A histidine sits on a loop of our target, a putative zinc-dependent hydrolase from Actinomycetota, just beyond a run of prolines and leucines. That surface, with a nearby stretch bearing aspartates, is where our 91-residue minibinder is modelled to lie.

Here is the target: MTMRVTHFGHSCLLVETGAARVLLDPGTLSHGFEELEGLDAVLVTHAHPDHVDVERLPSLLDGNDGAVLRAEPGVAASLSESGLPALPLHPGESFDVAGVTTTAVGGRHALIHADVARIGNVGFLLSAEGEPTLFHPGDSYEATPEGVDVLAVPLNAPWAASKETVDFVRAVGAREGLLIHDGLLSPAGRAVYGGQVTTLGGLAVRPLDGTTPVEF

And here is the starting binder: MSRRERRKRRRVAEMLRRIIELFERAMDKDDREERDLLKALKALLKEMKKNPDKPIPKRQIRFLLEQASELSPDNKELQKSIKKLEKFLDQ

Backbone model:
Amino acid sequence: MTMRVTHFGHSCLLVETGAARVLLDPGTLSHGFEELEGLDAVLVTHAHPDHVDVERLPSLLDGNDGAVLRAEPGVAASLSESGLPALPLHPGESFDVAGVTTTAVGGRHALIHADVARIGNVGFLLSAEGEPTLFHPGDSYEATPEGVDVLAVPLNAPWAASKETVDFVRAVGAREGLLIHDGLLSPAGRAVYGGQVTTLGGLAVRPLDGTTPVEF
Amino acid sequence: MSRRERRKRRRVAEMLRRIIELFERAMDKDDREERDLLKALKALLKEMKKNPDKPIPKRQIRFLLEQASELSPDNKELQKSIKKLEKFLDQ
């Protein structure tokens, strides 16, 4: 069996593994996820709008028979208060849906600046019997869990320096990956930052071509 | 939405309200998982009542009911009410 991953820009991924379709981080810089069907779960790593588009999320959930919504605890609280019944997934906790086990790791967003309040962030490990394990870290390089086969690598943000990205990639030690958090990069920027991940990080980065699924 | 679908949605909301009452009565108010689930269940009920013409969010309901069942496995009245709602959703 193979895991399939579709990138909808920036940090939004559709992961199809086991019998599940799981959408991660449908944010404001991501496009094309709006018409997805058959979602079993929507996962949100943290509260920043580029990872959760609160204007598009309600209709997405309505179109997917109220797909399960799990999120970083702070986001889950906010979404529930706004009428989207989200259940938090705290670091260290796991849940199962349609043959996929999702585990939350981490707990806080990368430091942007001393004068910017630090919010929560959870990364998600998605695993299914006989298939690769994918790690989506959200916006943090702090958690480097073991057993990651496919790493989603955030490339560029005010909090991200390429030297730290490389150290993160090396620490996780996955053999394959794909690039995320690229919404602010020009094609040249993406090539430079992605090149550092491959040449210095040693990660075999699978190219993403629009919304064509990639098999792992 | 038809009259039949509105009646079904109202019935689901009534059954969900009962489940929330049973869960809240039995829960450990100091348990984080139970507090989080109660909040999500109440948000779901509120949304269903506020928006009576939307489709029944069956997948979300089933997921939250499963969580309630796992957190309160020895509560026979709750388990019976959960099973009743799950069967009703299949109709």

Every structure here is predicted, and every verdict on binding is computed from those structures rather than measured.

At the start, the binder's second helix lies along the target's Pro85, Leu87, Pro88 and His90. The following loop reaches the target's Asp62, and the third helix meets its Asp65 and Val68. We compare each trial with the best design so far, which I call the reference.

We begin in the binder's third helix, with arginine 59 to phenylalanine and phenylalanine 63 to methionine. The variant scores far below the reference. Arg59 had hydrogen bonds to the backbone of the target's Leu39 and Asp65, while Phe63 rested against its Val68, Arg70, Leu87 and Phe95. The variant cannot be placed reliably, and we cannot separate the two mutations.

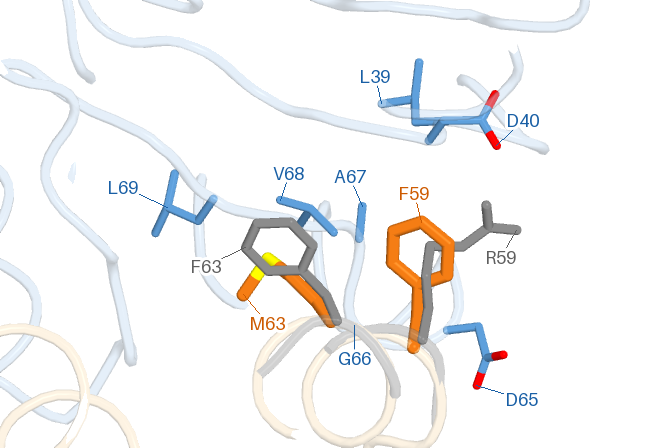
Arginine 59 to phenylalanine and phenylalanine 63 to methionine, overlaid on the earlier pose, with old side chains gray, new ones orange, and target residues, including Asp65 and Val68, blue. Here and below, any dashes link polar atoms that lie close in one sampled model; the text goes by what most predictions agree on, which may be fewer bonds.

Next comes aspartate 36 to glutamate, in the binder's second helix, for a large predicted gain. The aspartate already touched the target's Pro88 and hydrogen-bonded to His90. Glutamate keeps both contacts and also leans against the histidine, so its extra methylene probably lets the same charge fit more snugly. This becomes the reference.

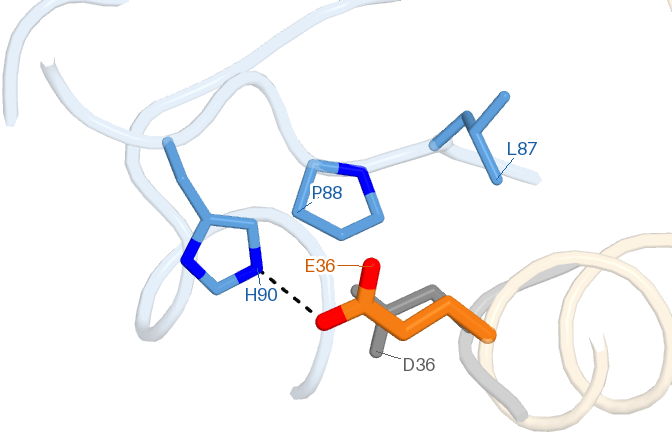
Aspartate 36 to glutamate, beside the target's Leu87, Pro88 and His90.

Now take the binder's arginine 6 to lysine and phenylalanine 63 to valine. The predicted effect is strongly negative, and no dependable pose emerges. Arg6, in the first helix, had no lasting target contact, so suspicion falls on position 63, where valine may be too small to cover the largely hydrophobic patch under the ring.

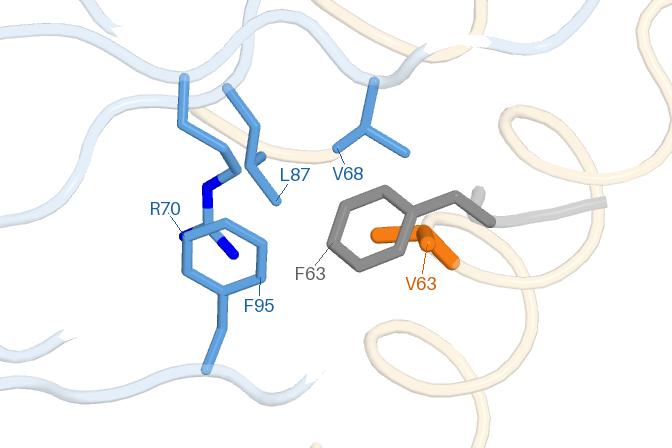
Phenylalanine 63 to valine, with the target's Val68, Arg70, Leu87 and Phe95.

With arginine 32 to glutamine and arginine 59 to asparagine, the binder underperforms in silico by a wide margin. In the second helix, Gln32 hydrogen-bonds to the target's His90 but gives up a salt bridge to Glu93. Asn59 merely touches the target's Asp65, losing backbone hydrogen bonds and a salt bridge to Asp40. Shorter, neutral side chains seem a poor exchange here, though either mutation could dominate.

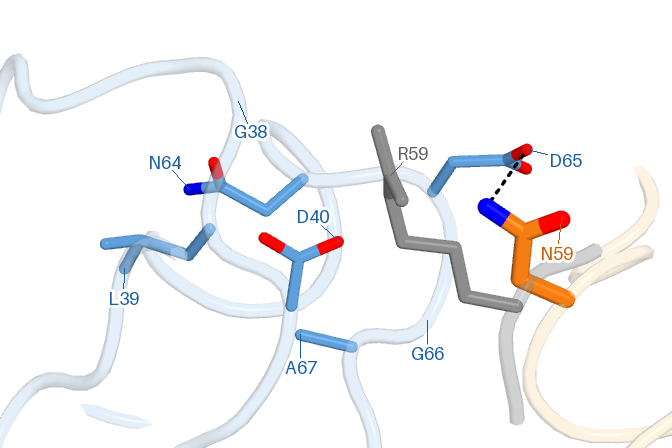
Arginine 59 to asparagine, near the target's Leu39, Asp40 and Asp65.

The next trial pairs glutamate 47 to tyrosine, in the binder's second helix, with proline 55 to alanine, in the following loop. It scores above the reference. Glu47 sat near the target's Asp62, negative beside negative, whereas Tyr47 only grazes Asp62 and Gly83. Position 55 hardly touches the target before or after. Relief of repulsion is plausible, though a freer loop could also contribute. Both mutations carry forward.

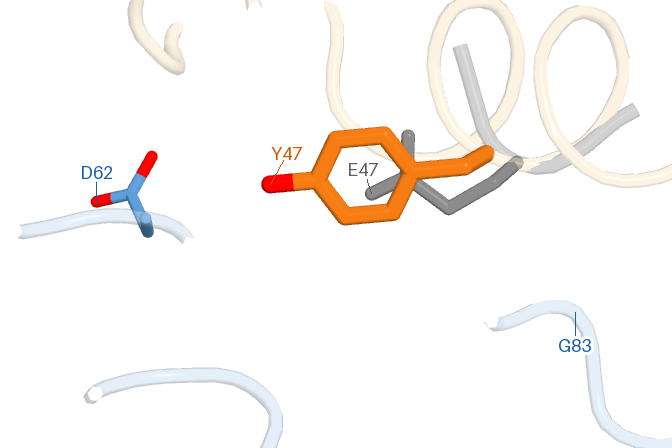
Glutamate 47 to tyrosine, beside the target's Asp62 and Gly83.

Changing the binder's arginine 32 to tyrosine and glutamate 36 to threonine brings a large predicted loss. Tyr32 still rests on the target's His90, and Thr36 on its Pro88, but both hydrogen bonds to the histidine disappear, along with the salt bridge to Glu93. Packing alone apparently cannot replace this polar network.

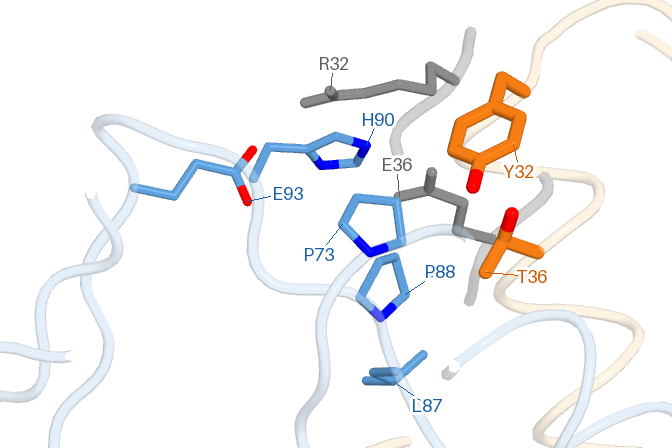
Glutamate 36 to threonine and arginine 32 to tyrosine, around the target's Pro88, His90 and Glu93.

What about the binder's alanine 43 to isoleucine, with arginine 59 to tyrosine? This scores far below the reference. Ala43, in the second helix, lay against the target's Ser80, Gly83 and Pro85, where a branched side chain may not fit. Tyrosine also cannot reproduce Arg59's salt bridge to the target's Asp40. Without a trustworthy pose, both explanations remain guesses.

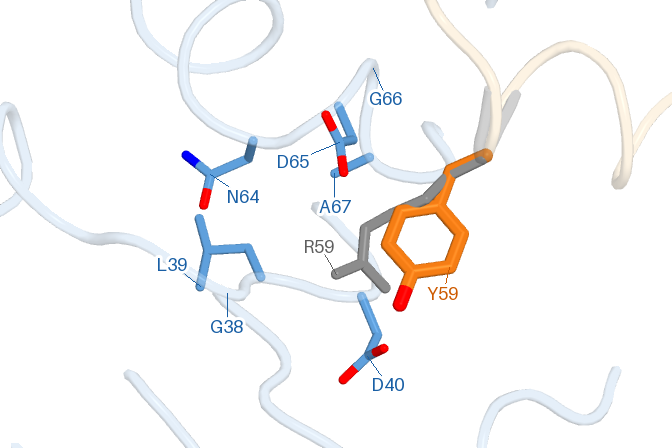
Arginine 59 to tyrosine, overlaid on the earlier pose near the target's Asp40, Asn64 and Asp65.

For the binder's alanine 43 to glycine and alanine 55 to asparagine, the predicted effect is positive. Asn55 hydrogen-bonds to the target's Asp62 through both backbone and side chain, where alanine scarcely reached. Gly43 only brushes the target, but the binder's Lys46 now meets the target's Ser82, Gly83 and the backbone of Glu81, perhaps because the helix can settle differently. Some backbone bonds to the target's Asp65 are lost. Either mutation could explain the gain, and both enter the reference.

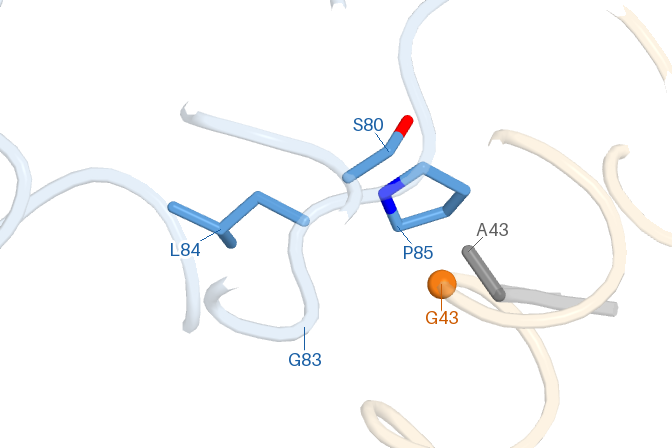
Alanine 43 to glycine, facing the target's Ser80, Gly83, Leu84 and Pro85.

With asparagine 55 to aspartate and leucine 64 to proline, the binder underperforms in silico. Asp55 loses the bonds to the target's Asp62 and brings a negative charge near its Asp65. Pro64 does touch the target's Leu87, but proline may distort the binder's third helix. Repulsion and helix strain are both candidates.

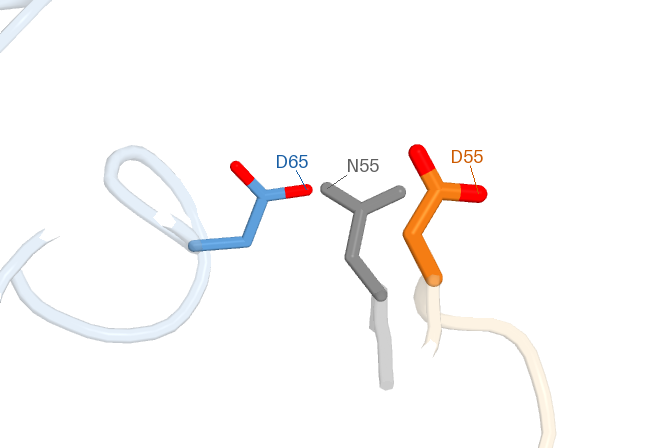
Asparagine 55 to aspartate near the target's Asp65, with the old binder overlaid on the new pose.

Now a single mutation, the binder's asparagine 55 to proline, gives a large predicted loss. Proline has neither a backbone NH nor a side-chain donor for the target's Asp62, and it makes no persistent contact. The binder's Tyr47 and Lys54 pick up bonds to that aspartate, apparently without compensating. This suggests that Asn55's hydrogen bonds matter, although proline's rigidity may count too.

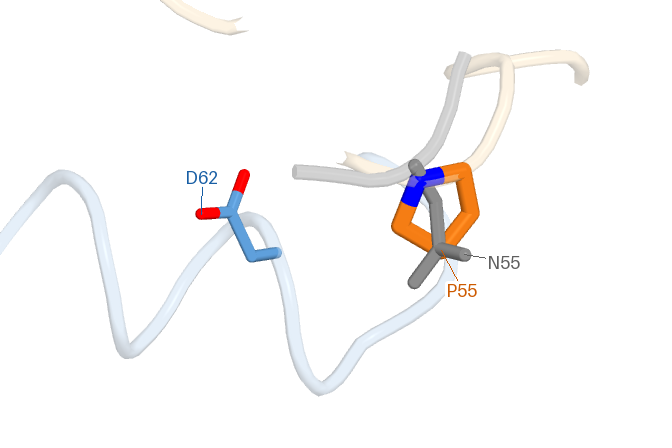
Asparagine 55 to proline, beside the target's Asp62.

Back in the binder's second helix, glutamate 36 to glutamine comes with leucine 37 to lysine. The predicted effect is strongly negative. Gln36 keeps a hydrogen bond to the target's His90 but no longer packs against it, while Lys37 presses on the target's Leu87, which leucine only skimmed. The binder's Arg32 also loses its salt bridge. Removing a negative charge and adding a positive one nearby may unsettle that arginine.

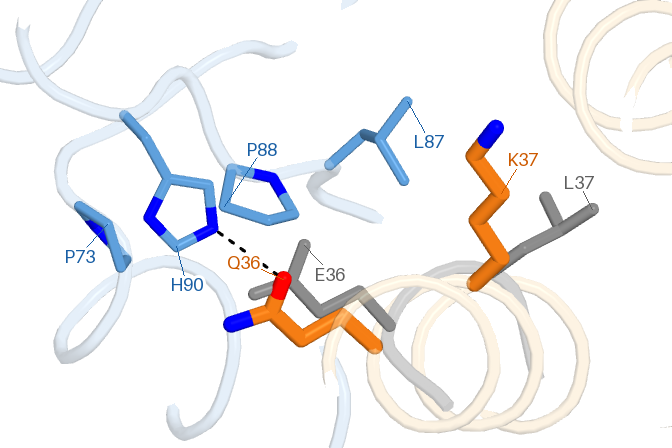
Glutamate 36 to glutamine and leucine 37 to lysine, with the target's Leu87, Pro88 and His90.

The binder's lysine 46 to glutamate, together with leucine 64 to glutamate, scores far below the reference. Lys46 donated a hydrogen bond to the backbone of the target's Glu81, which glutamate cannot do. Leu64 lay at the edge of the target's Pro85 and Leu87, an unwelcoming place for a charge. Either might explain why the model finds no convincing placement.

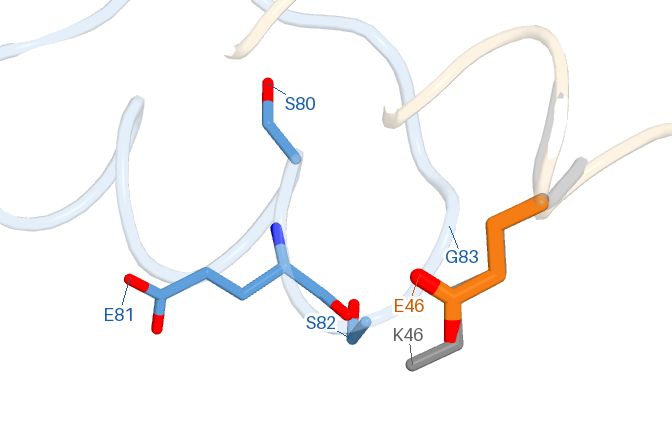
Lysine 46 to glutamate, overlaid on the earlier pose by the target's Glu81, Ser82 and Gly83.

In the binder's fourth helix, aspartate 90 to alanine leaves the prediction essentially unchanged. Neither residue stays in contact with the target, so this charge seems to matter little to the interface. The reference keeps its aspartate.

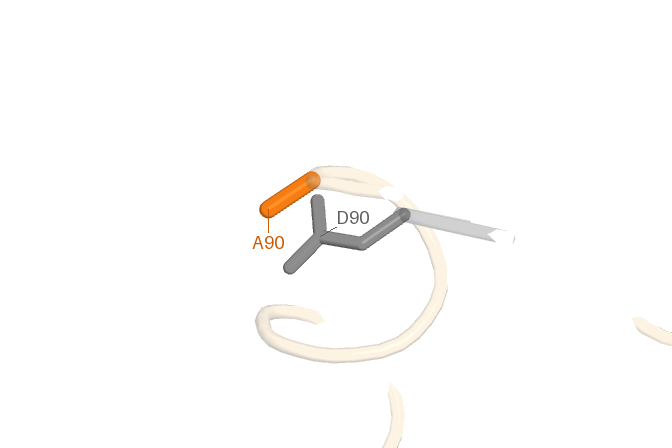
Aspartate 90 to alanine, with no target residue near enough to draw.

Then we have lysine 54 to tyrosine in the binder's loop, and glutamine 60 to arginine in its third helix. The pair outperforms the reference in silico. Tyr54 covers the target's Pro58, Ser59 and Asp62, as lysine did. Gln60 bonded to the backbone of the target's Ala67; Arg60 keeps that bond, reaches the backbone of Leu61 and Asn64, and engages Asp65 through its own backbone. Arginine's long reach and multiple donors suit a cluster of carbonyls, making it the likelier contributor, though it is not tested alone. Both mutations are kept.

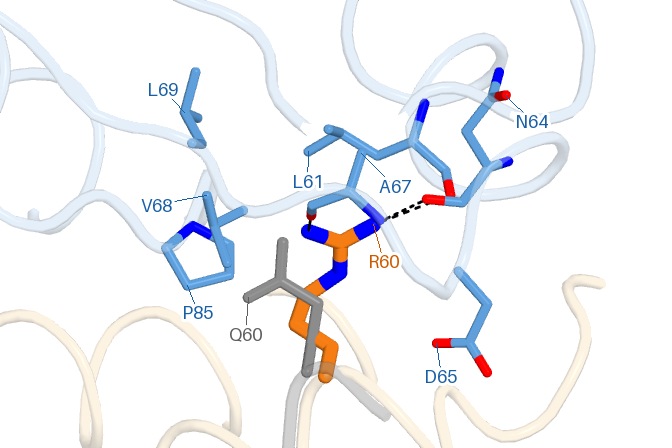
Glutamine 60 to arginine, among the target's Leu61, Asn64, Asp65 and Ala67.

With leucine 37 to methionine, the binder scores about level with the reference. Both hydrophobic side chains only skim the target's Leu87, so the exchange probably has little to act on. Leucine stays.

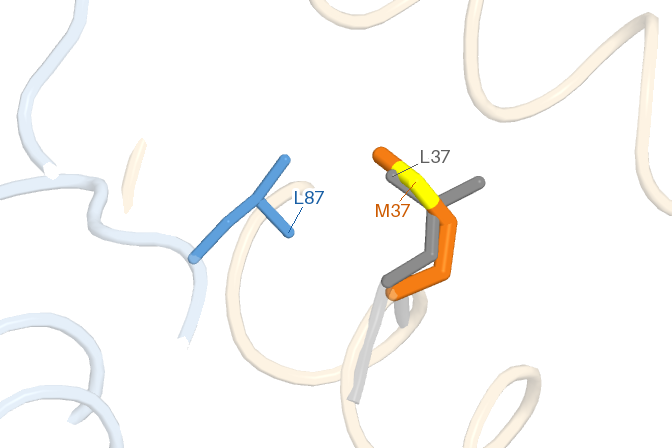
Leucine 37 to methionine, next to the target's Leu87.

Combining the binder's glutamate 36 to glutamine with asparagine 55 to histidine produces a large predicted loss. Glu36 held the target's Pro88 and His90, and Asn55 its Asp62. The variant has no reliable pose from which to read new contacts, but it may disturb both anchors at once.

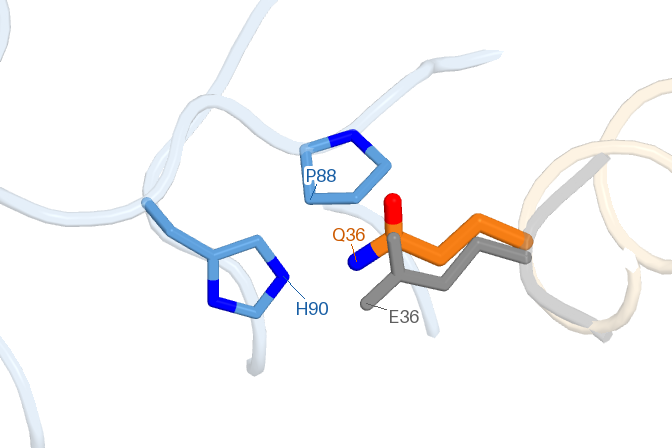
Glutamate 36 to glutamine, overlaid on the earlier pose at the target's Pro88 and His90.

The best design, then, carries aspartate 36 to glutamate, alanine 43 to glycine, glutamate 47 to tyrosine, lysine 54 to tyrosine, proline 55 to asparagine by way of alanine, and glutamine 60 to arginine. It scores far above the start, and its interface is predicted with confidence.

Here is its sequence: MSRRERRKRRRVAEMLRRIIELFERAMDKDDREERELLKALKGLLKYMKKNPDYNIPKRRIRFLLEQASELSPDNKELQKSIKKLEKFLDQ

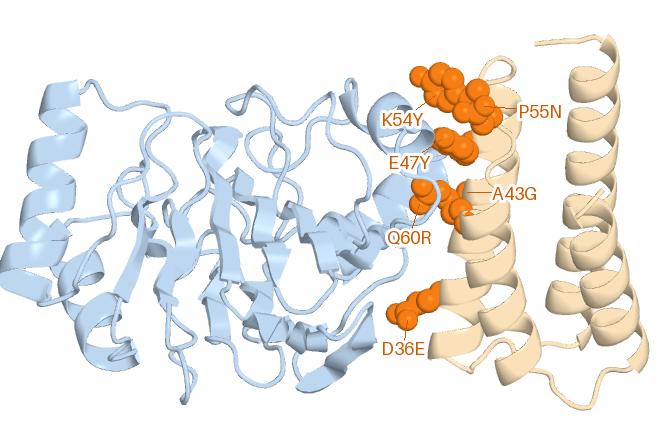
The whole final complex, with the target pale blue, the binder pale orange, and side chains that differ from the start as orange spheres.

So what does this target want? At its His90 and Glu93, the predictions favor long, charged partners on the binder: glutamate at 36, the clearest single improvement, and arginine at 32. Around the target's Asp62 and Asp65, they favor hydrogen-bond donors, with asparagine at binder position 55 and arginines at 59 and 60, alongside tyrosines at 47 and 54. Along the target's Ser80 to Pro85, they favor a tiny residue at binder position 43 and lysine at 46. Over the target's Val68 and Leu87, they favor keeping the binder's Phe63 and Leu64.

Most of these preferences come from paired mutations, so hold them loosely. With that caution, the predictions argue against placing acids beside the target's acids or its hydrophobic patch, against proline at binder position 55, and against shortening or neutralizing the charged side chains that reach the histidine.